The target is a gene transfer agent family protein from Sphingomonas, possibly a single domain of it: MATPIGGVRFEAGGRTRSLRFTTNALCMAEEALDKRVIEIATELEMGVGVRTLRTLFWAGGDDQQATMAQVGDLIDEIGVRKATELALDAFAAAFPVTEGKGGGEANPQ

The starting design is a helical minibinder of 81 residues: SAEEIKEEIEQLKADFKEELRRHVRLIKLMRRIIAQEEENGIDPEDSKKLLREQIQRLREAVERFRRELRELEEELEEEES

In silico complex, binder last:
Amino acid sequence: MATPIGGVRFEAGGRTRSLRFTTNALCMAEEALDKRVIEIATELEMGVGVRTLRTLFWAGGDDQQATMAQVGDLIDEIGVRKATELALDAFAAAFPVTEGKGGGEANPQ
Amino acid sequence: SAEEIKEEIEQLKADFKEELRRHVRLIKLMRRIIAQEEENGIDPEDSKKLLREQIQRLREAVERFRRELRELEEELEEEES
Repeated sequence: MATPIGGVRFEAGGRTRSLRFTTNALCMAEEALDKRVIEIATELEMGVGVRTLRTLFWAGGDDQQATMAQVGDLIDEIGVRKATELALDAFAAAFPVTEGKGGGEANPQ
Repeated sequence: SAEEIKEEIEQLKADFKEELRRHVRLIKLMRRIIAQEEENGIDPEDSKKLLREQIQRLREAVERFRRELRELEEELEEEES
């Protein structure tokens, strides 16, 4: 299965899963945590709470039917360290580097 | 012992290298988020303030590393003298 655009893949619960932060997923996470995306990214790198990780895997996970308890079980299987790295990788995939930096007039070909 | 201090120095360098990687990764991500805010017409000033604060944290991490390294190097010098 191809890597989802803007997301990452991982193995858990006996299958390949994905974590992807679409605009909707980011909105869900911001609302649930009462934090801006940039603040969530900072927490991930500087010292993440388990509530933040569970919220991110709920919001960006590939199982729309999962409860928070089920998402928590998934994180238990993955481990907090790996889950944090997956979330950071998914953030990086959701905010790709913009070519033509600084709003340059021409996009090099 | 001198050997133990040398091992502590190597561990300190390895730990700092990892910490630096994390700071650089976060700063790069913050710039991408700010670029998207600017592209979407969102005022990025609050985010830019957070970026400046993070850059200052990186500077402080470098200063802490230099101080701790110097302290261990002085301890090693005393042990070997």

The site comprises a helical stretch of the target, from Val37 to Met46, and a second segment running from Glu85 past Phe95 into a loop. It mixes hydrophobic side chains with acidic ones and exposed backbone. The binder meets it mainly through residues 22 to 36 of its first helix, while Ser47 on its second helix rests against target Ile38. All structures and effects on binding described here are computed, and none has been tested by experiment.

After Leu26Arg + Arg32Met + Gln36Val + Ser47Arg, the first round's variant likely binds far more loosely than the starting design. No reliable pose emerges. Binder Leu26 originally lies against target Ala41, Thr42, Glu45 and Met46, and arginine brings a long, charged chain into that close packing. Methionine at binder position 32 also lacks the groups with which arginine hydrogen-bonds to the backbone of target Ala92 and Phe95. Either change could contribute, but the substitutions cannot be separated.

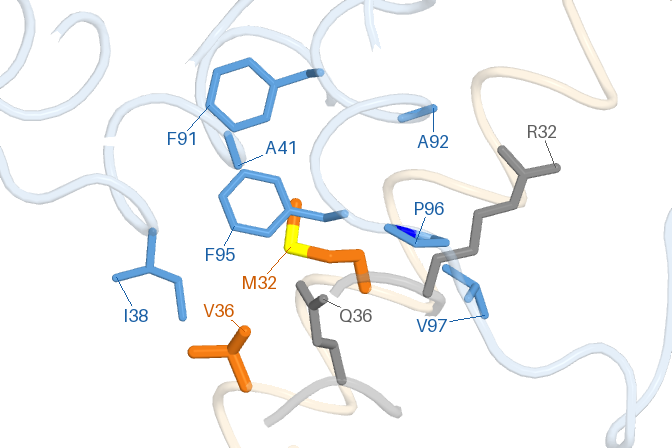
Arg32Met and Gln36Val near target Ala92, Phe95 and Val97, with old side chains in gray, new ones in orange and target residues in blue. In every panel, a dashed line is a polar contact in that particular model; some don't hold up in repeat predictions, and the text doesn't count them.

With Arg22Ile + Arg25Ala + Leu26Phe + Leu29Ala, modeled binding drops sharply, and the binder cannot be placed with confidence. Both binder arginines originally touch target Glu45, and Arg25 forms salt bridges with it and with target Glu85. Their replacements are uncharged, while alanine at position 29 offers little to target Ala41, Phe91 and Phe95, against which the leucine packs.

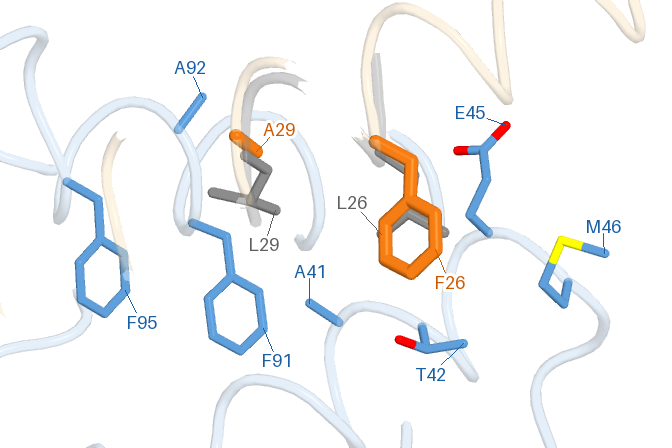
Leu26Phe and Leu29Ala laid onto the earlier design's pose, near target Ala41, Met46, Phe91 and Phe95.

Predicted binding after Arg25Trp + Leu29Met + Ile33Met + Ile34Trp is much worse than that of the running best, still the starting design. The pose is too uncertain to interpret. Tryptophan cannot keep the salt bridges of binder Arg25, and the other substitutions reshape the hydrophobic face of the first helix, including both isoleucines that touch target Ile38. Hydrophobic character alone apparently does not guarantee a fit.

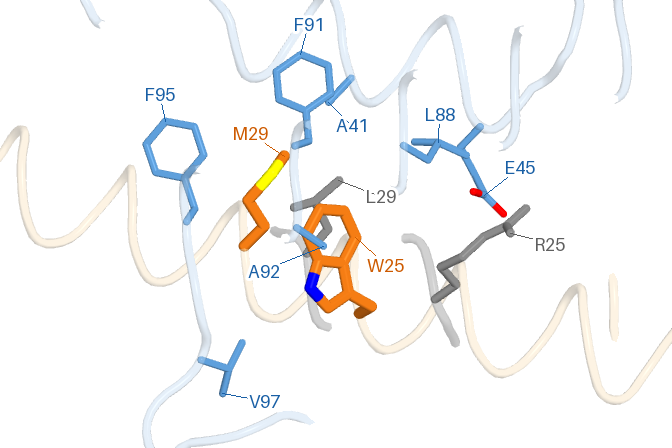
Arg25Trp and Leu29Met near target Glu45, Leu88, Phe91 and Phe95.

Against this target, Arg25Tyr alone makes for a far worse predicted binder. The tyrosine packs against target Leu88 and hydrogen-bonds to its backbone, but the salt bridges to target Glu45 and Glu85 disappear, and binder Leu29 loses touch with target Ala41. The new contacts seem a poor exchange for a positive charge beside the glutamates.

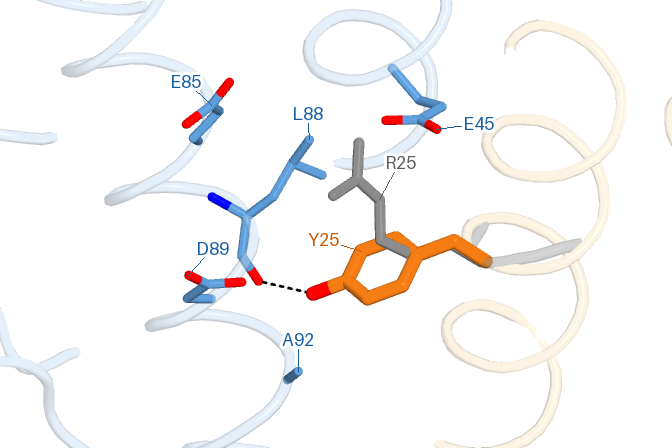
Arg25Tyr near target Glu45, Glu85 and Leu88.

After Ile33Ala, the binder likely binds much more loosely. Binder Ile33 packs against target Val37, Ile38 and Phe95, linking the two segments of the site, and the alanine variant has no dependable pose. Because this substitution comes alone, it suggests that the site needs hydrophobic bulk here that a methyl group cannot supply.

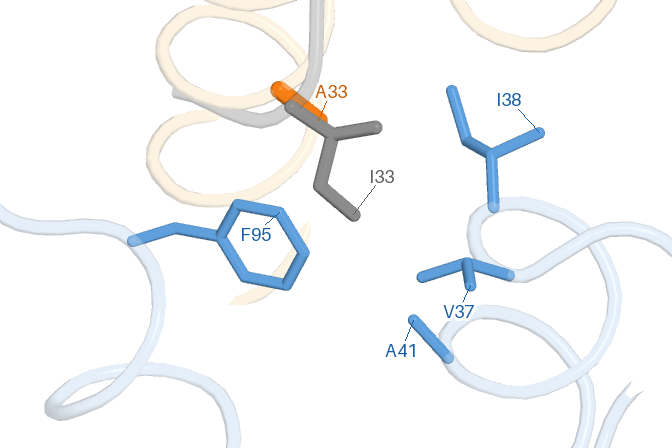
Ile33Ala laid onto the earlier design's pose, near target Val37, Ile38 and Phe95.

The sixth round introduces Leu29Tyr + Arg32Leu + Ile33Leu + Leu50Val, and computed binding falls steeply. Binder positions 29, 32 and 33 all border target Phe95, whereas Leu50 only grazes target Ile38 and Glu39. The tyrosine may crowd the phenylalanine, and leucine cannot make the hydrogen bonds of binder Arg32, but without a settled pose these explanations remain conjecture.

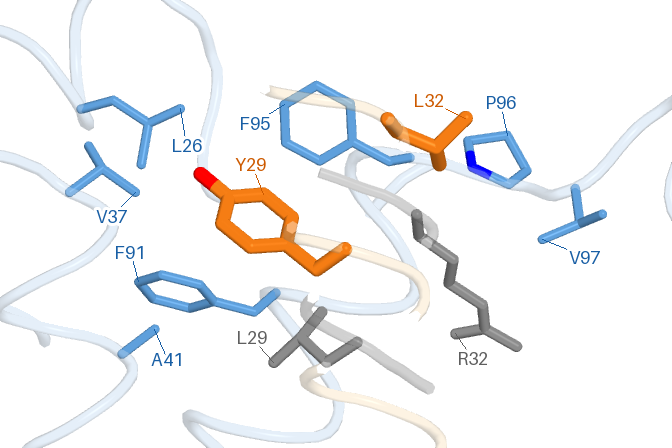
Leu29Tyr and Arg32Leu near target Ala41, Phe91, Phe95 and Val97.

Binding after Arg22Met + Arg25Trp + Leu26Gln + Arg32Lys is expected to be far weaker than that of the running best. No convincing complex forms in the model. The binder loses both positive charges beside target Glu45 and gains a polar group facing target Met46. Lysine preserves the charge at binder position 32, although it lacks the broad guanidinium group that lets arginine reach several backbone carbonyls at once.

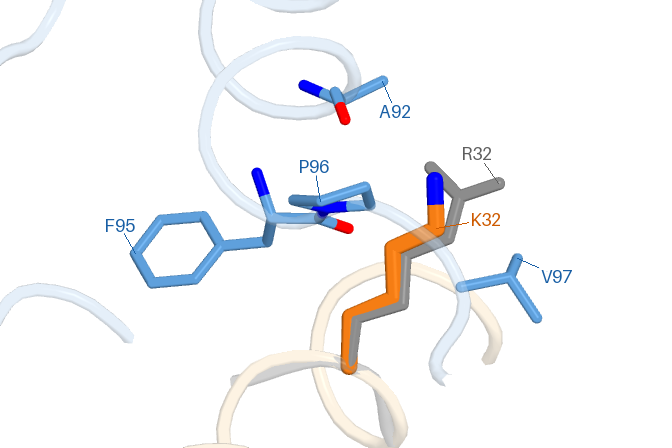
Arg32Lys laid onto the earlier design's pose, near target Ala92, Phe95 and Val97.

Arg32Glu on its own makes for a worse binder in the prediction. The glutamate lies against target Pro96 and Val97, but the packing on target Phe95 and the hydrogen bonds to the backbone of Ala92 and Phe95 are gone. Carbonyl oxygens need a hydrogen-bond donor, which a carboxylate cannot provide, and this mismatch probably accounts for the decline.

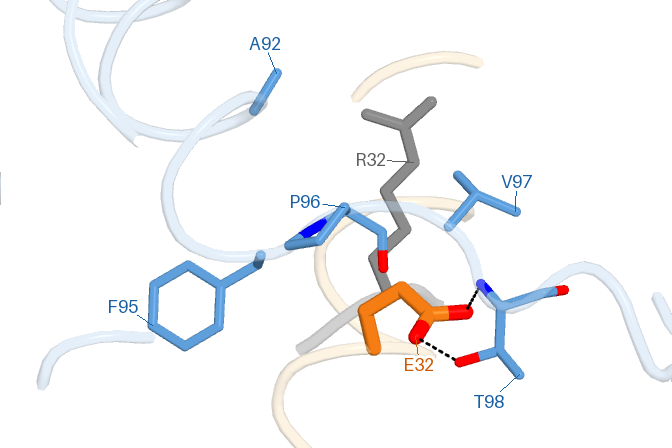
Arg32Glu near target Ala92, Phe95, Pro96 and Val97.

After Leu29Val + Arg32Gln + Ile33Leu + Gln36Arg, the binder likely binds far less tightly, and its position on the target is unresolved. All the replaced residues originally pack against target Phe95. Valine and glutamine are shorter than the side chains they replace, and leucine branches differently from isoleucine, so several modest changes may together spoil the fit around that ring.

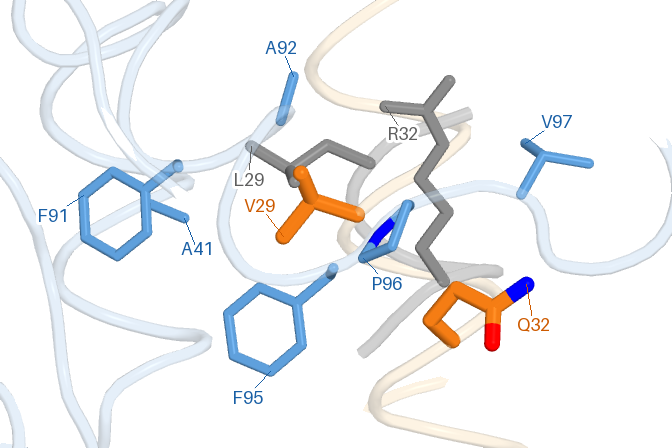
Arg32Gln and Leu29Val near target Ala41, Ala92 and Phe95.

With Ser47Asp, modeled binding rises. Like the serine, the aspartate on the binder's second helix packs against target Ile38, but it also forms a salt bridge with target Arg36. Elsewhere, binder Arg32 gains packing against target Ala92. The improvement plausibly comes from adding a complementary charge without giving up the existing contact. This variant becomes the running best, and Asp47 is carried forward.

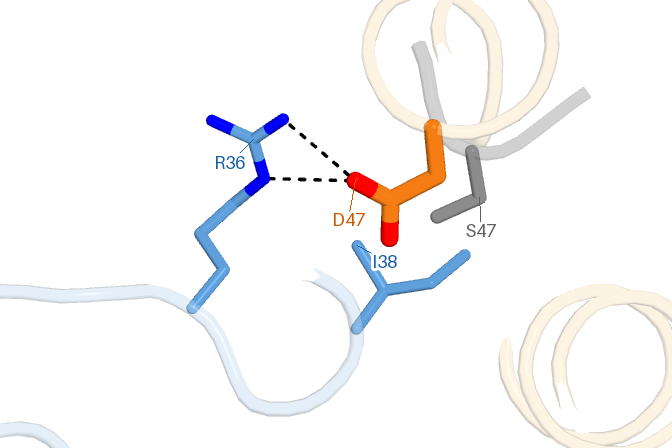
Ser47Asp near target Arg36 and Ile38.

Predicted binding after Arg25Ser + Leu26His + Arg32Tyr + Leu50Gln is much poorer than that of the new running best. The variant finds no credible pose. It discards both the salt bridges of binder Arg25 and the arginine that hydrogen-bonds to the target backbone around Phe95. Replacing either arginine alone has already proved costly in the models, so little can be concluded about binder positions 26 and 50.

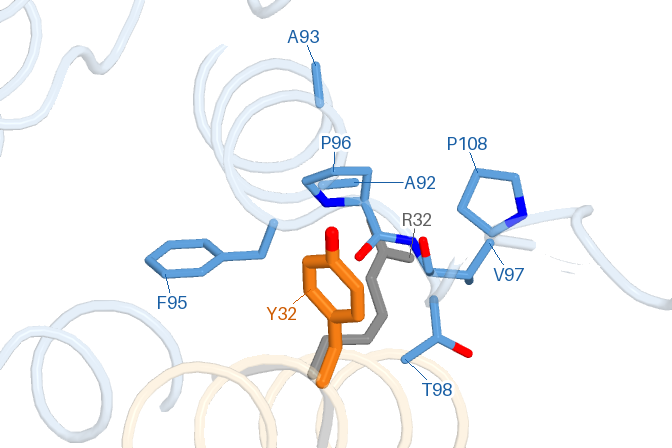
Arg32Tyr laid onto the earlier design's pose, near target Ala92, Phe95, Pro96 and Val97.

Against the target, Leu20Tyr + Arg22Lys + Leu26Ala + Asp46Glu makes for a better predicted binder. Binder Lys22 packs against target Met46, whereas the arginine touched Glu45. Binder Ala26 keeps the leucine's contacts with target Glu45 and Met46 but releases Ala41 and Thr42. Binder Glu46 rests against target Arg36, which the shorter aspartate scarcely reached, and position 20 has no consistent target contact before or after.

The effects spread along the first helix. Binder Gln36 gains a hydrogen bond to the backbone of target Ala94, while binder Arg25 loses its salt bridge to target Glu85 and binder Leu29 leaves target Phe91 and Phe95. The smaller residue at position 26 may let the helix settle differently, but the mixed contacts do not clearly explain the gain, and no single substitution can be credited. All four are kept in the running best.

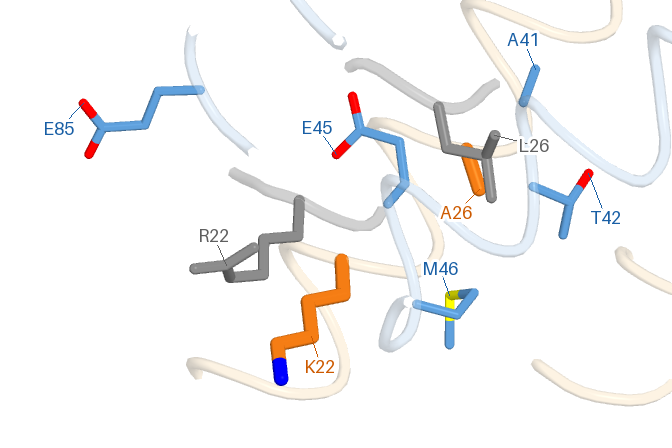
Leu26Ala and Arg22Lys near target Ala41, Thr42, Glu45 and Met46.

After Arg25Leu + Leu29Ile + Arg32Lys + Asp47Lys, the binder likely binds much more weakly and has no well-defined pose. Leucine cannot maintain the salt bridge from binder position 25 to target Glu45, and lysine at position 47 would put a positive charge where aspartate pairs with target Arg36. These changes could obscure any effect of the more conservative substitutions at positions 29 and 32.

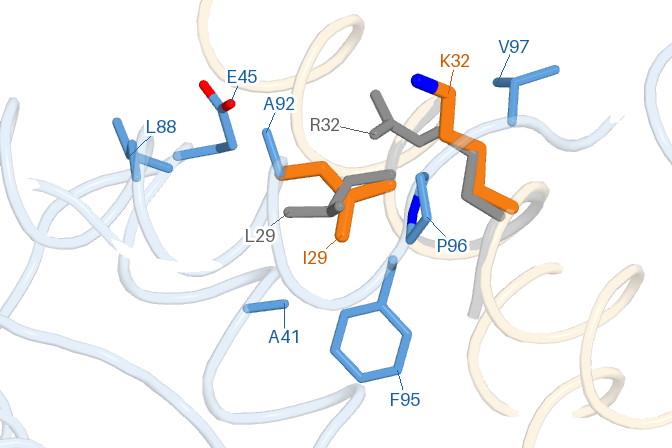
Arg32Lys and Leu29Ile laid onto the earlier design's pose, near target Ala41, Ala92 and Phe95.

The next round tests Met30Gln, and computed binding drops a long way. Binder Met30 packs against target Ile38, and with glutamine the model can no longer place the binder reliably. The two side chains are similar in length, which points to polarity as the cause: an amide pressed against isoleucine would shed water without finding a hydrogen-bond partner.

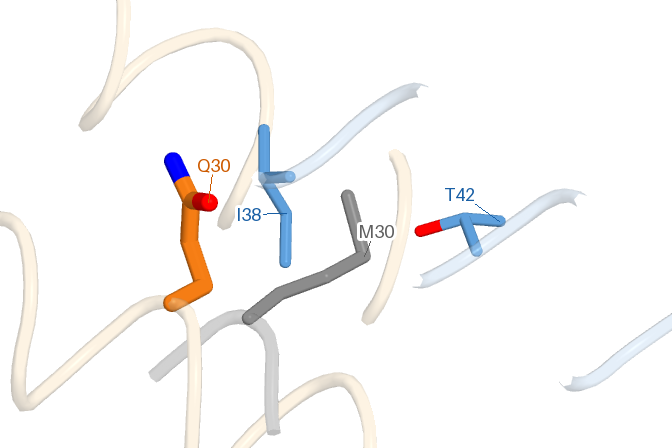
Met30Gln near target Ile38 and Thr42.

Binding after Glu39Lys is predicted to be on par with that of the running best. Binder Glu39 hydrogen-bonds to target Thr98 and lies against Lys101, whereas the lysine makes no lasting contact. The hydrogen bond from binder Gln36 to target Ala94 also disappears. These polar contacts seem to add little, perhaps because water competes for them. The substitution is not retained.

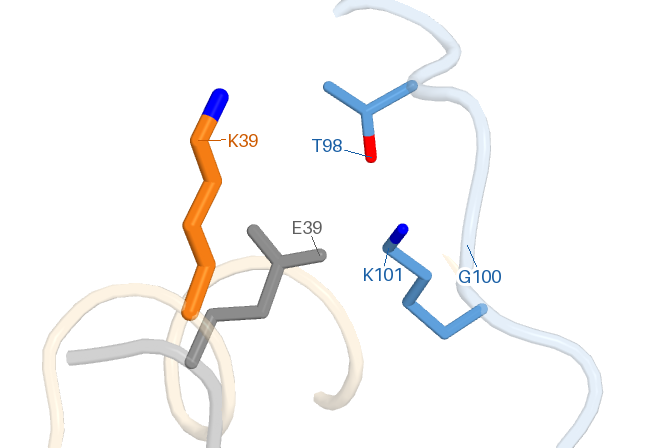
Glu39Lys near target Thr98 and Lys101.

Lys22Glu + Arg25Ala + Glu39Val + Leu50Phe makes for a worse binder, according to the model. Binder Phe50 extends the leucine's packing on target Glu39 to Ile38 and Thr42, binder Met30 reaches target Thr42, and binder Glu46 forms a salt bridge with target Arg36. However, binder Glu22 and Ala25 only brush the target, the salt bridge to target Glu45 is lost, and binder Val39 has no stable contact. The loss of positive charge near target Glu45 may outweigh the additions, so the value of Phe50 remains open.

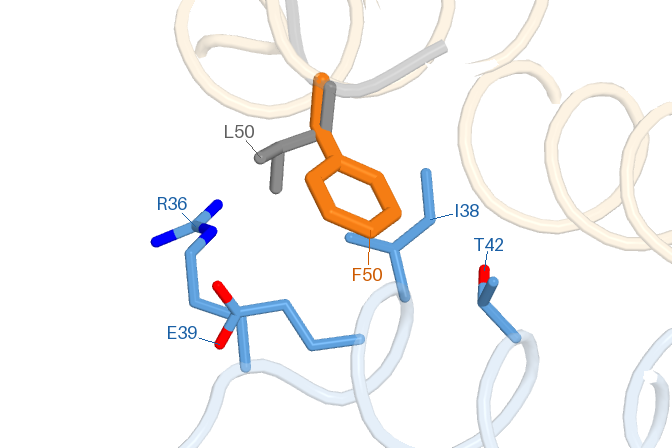
Leu50Phe near target Ile38, Glu39 and Thr42.

The best design overall comes from the twelfth round and carries Leu20Tyr + Arg22Lys + Leu26Ala + Asp46Glu + Ser47Asp. It has a confidently modeled interface and is predicted to bind far better than the starting design: SAEEIKEEIEQLKADFKEEYRKHVRAIKLMRRIIAQEEENGIDPEEDKKLLREQIQRLREAVERFRRELRELEEELEEEES

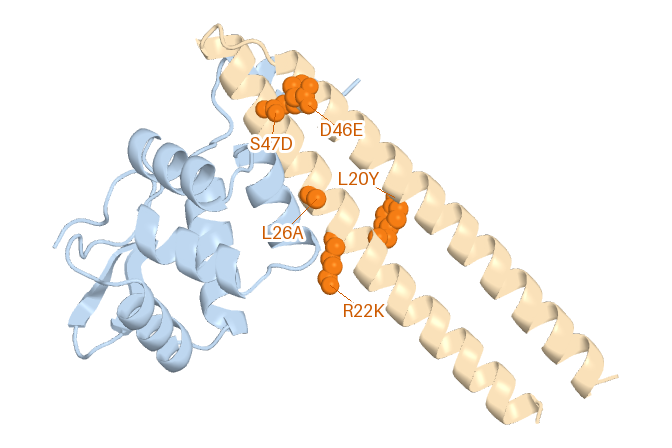
The whole final complex, with the target in pale blue, the binder in pale orange and the side chains that differ from the start as orange spheres.

For this target, the predictions favor a hydrophobic center flanked by well-matched charges. At the center, binder position 30 needs a nonpolar side chain such as methionine against target Ile38, and position 33 needs the bulk of isoleucine between target Ile38 and Phe95. Around them, the models favor binder Arg25 paired with target Glu45, binder Arg32 donating hydrogen bonds to the backbone of target Ala92 and Phe95, and binder Asp47 paired with target Arg36. Binder Lys22, Ala26 and Glu46 are supported only as part of a group, and position 39 tolerates either charge.

The predictions argue against shrinking binder Ile33, making position 30 polar, or replacing the arginines at 25 and 32 with side chains that cannot serve the same partners. Every variant that changes two or more of binder positions 25, 29, 32 and 33 together loses a dependable pose, so the models favor preserving that face and refining the residues around it.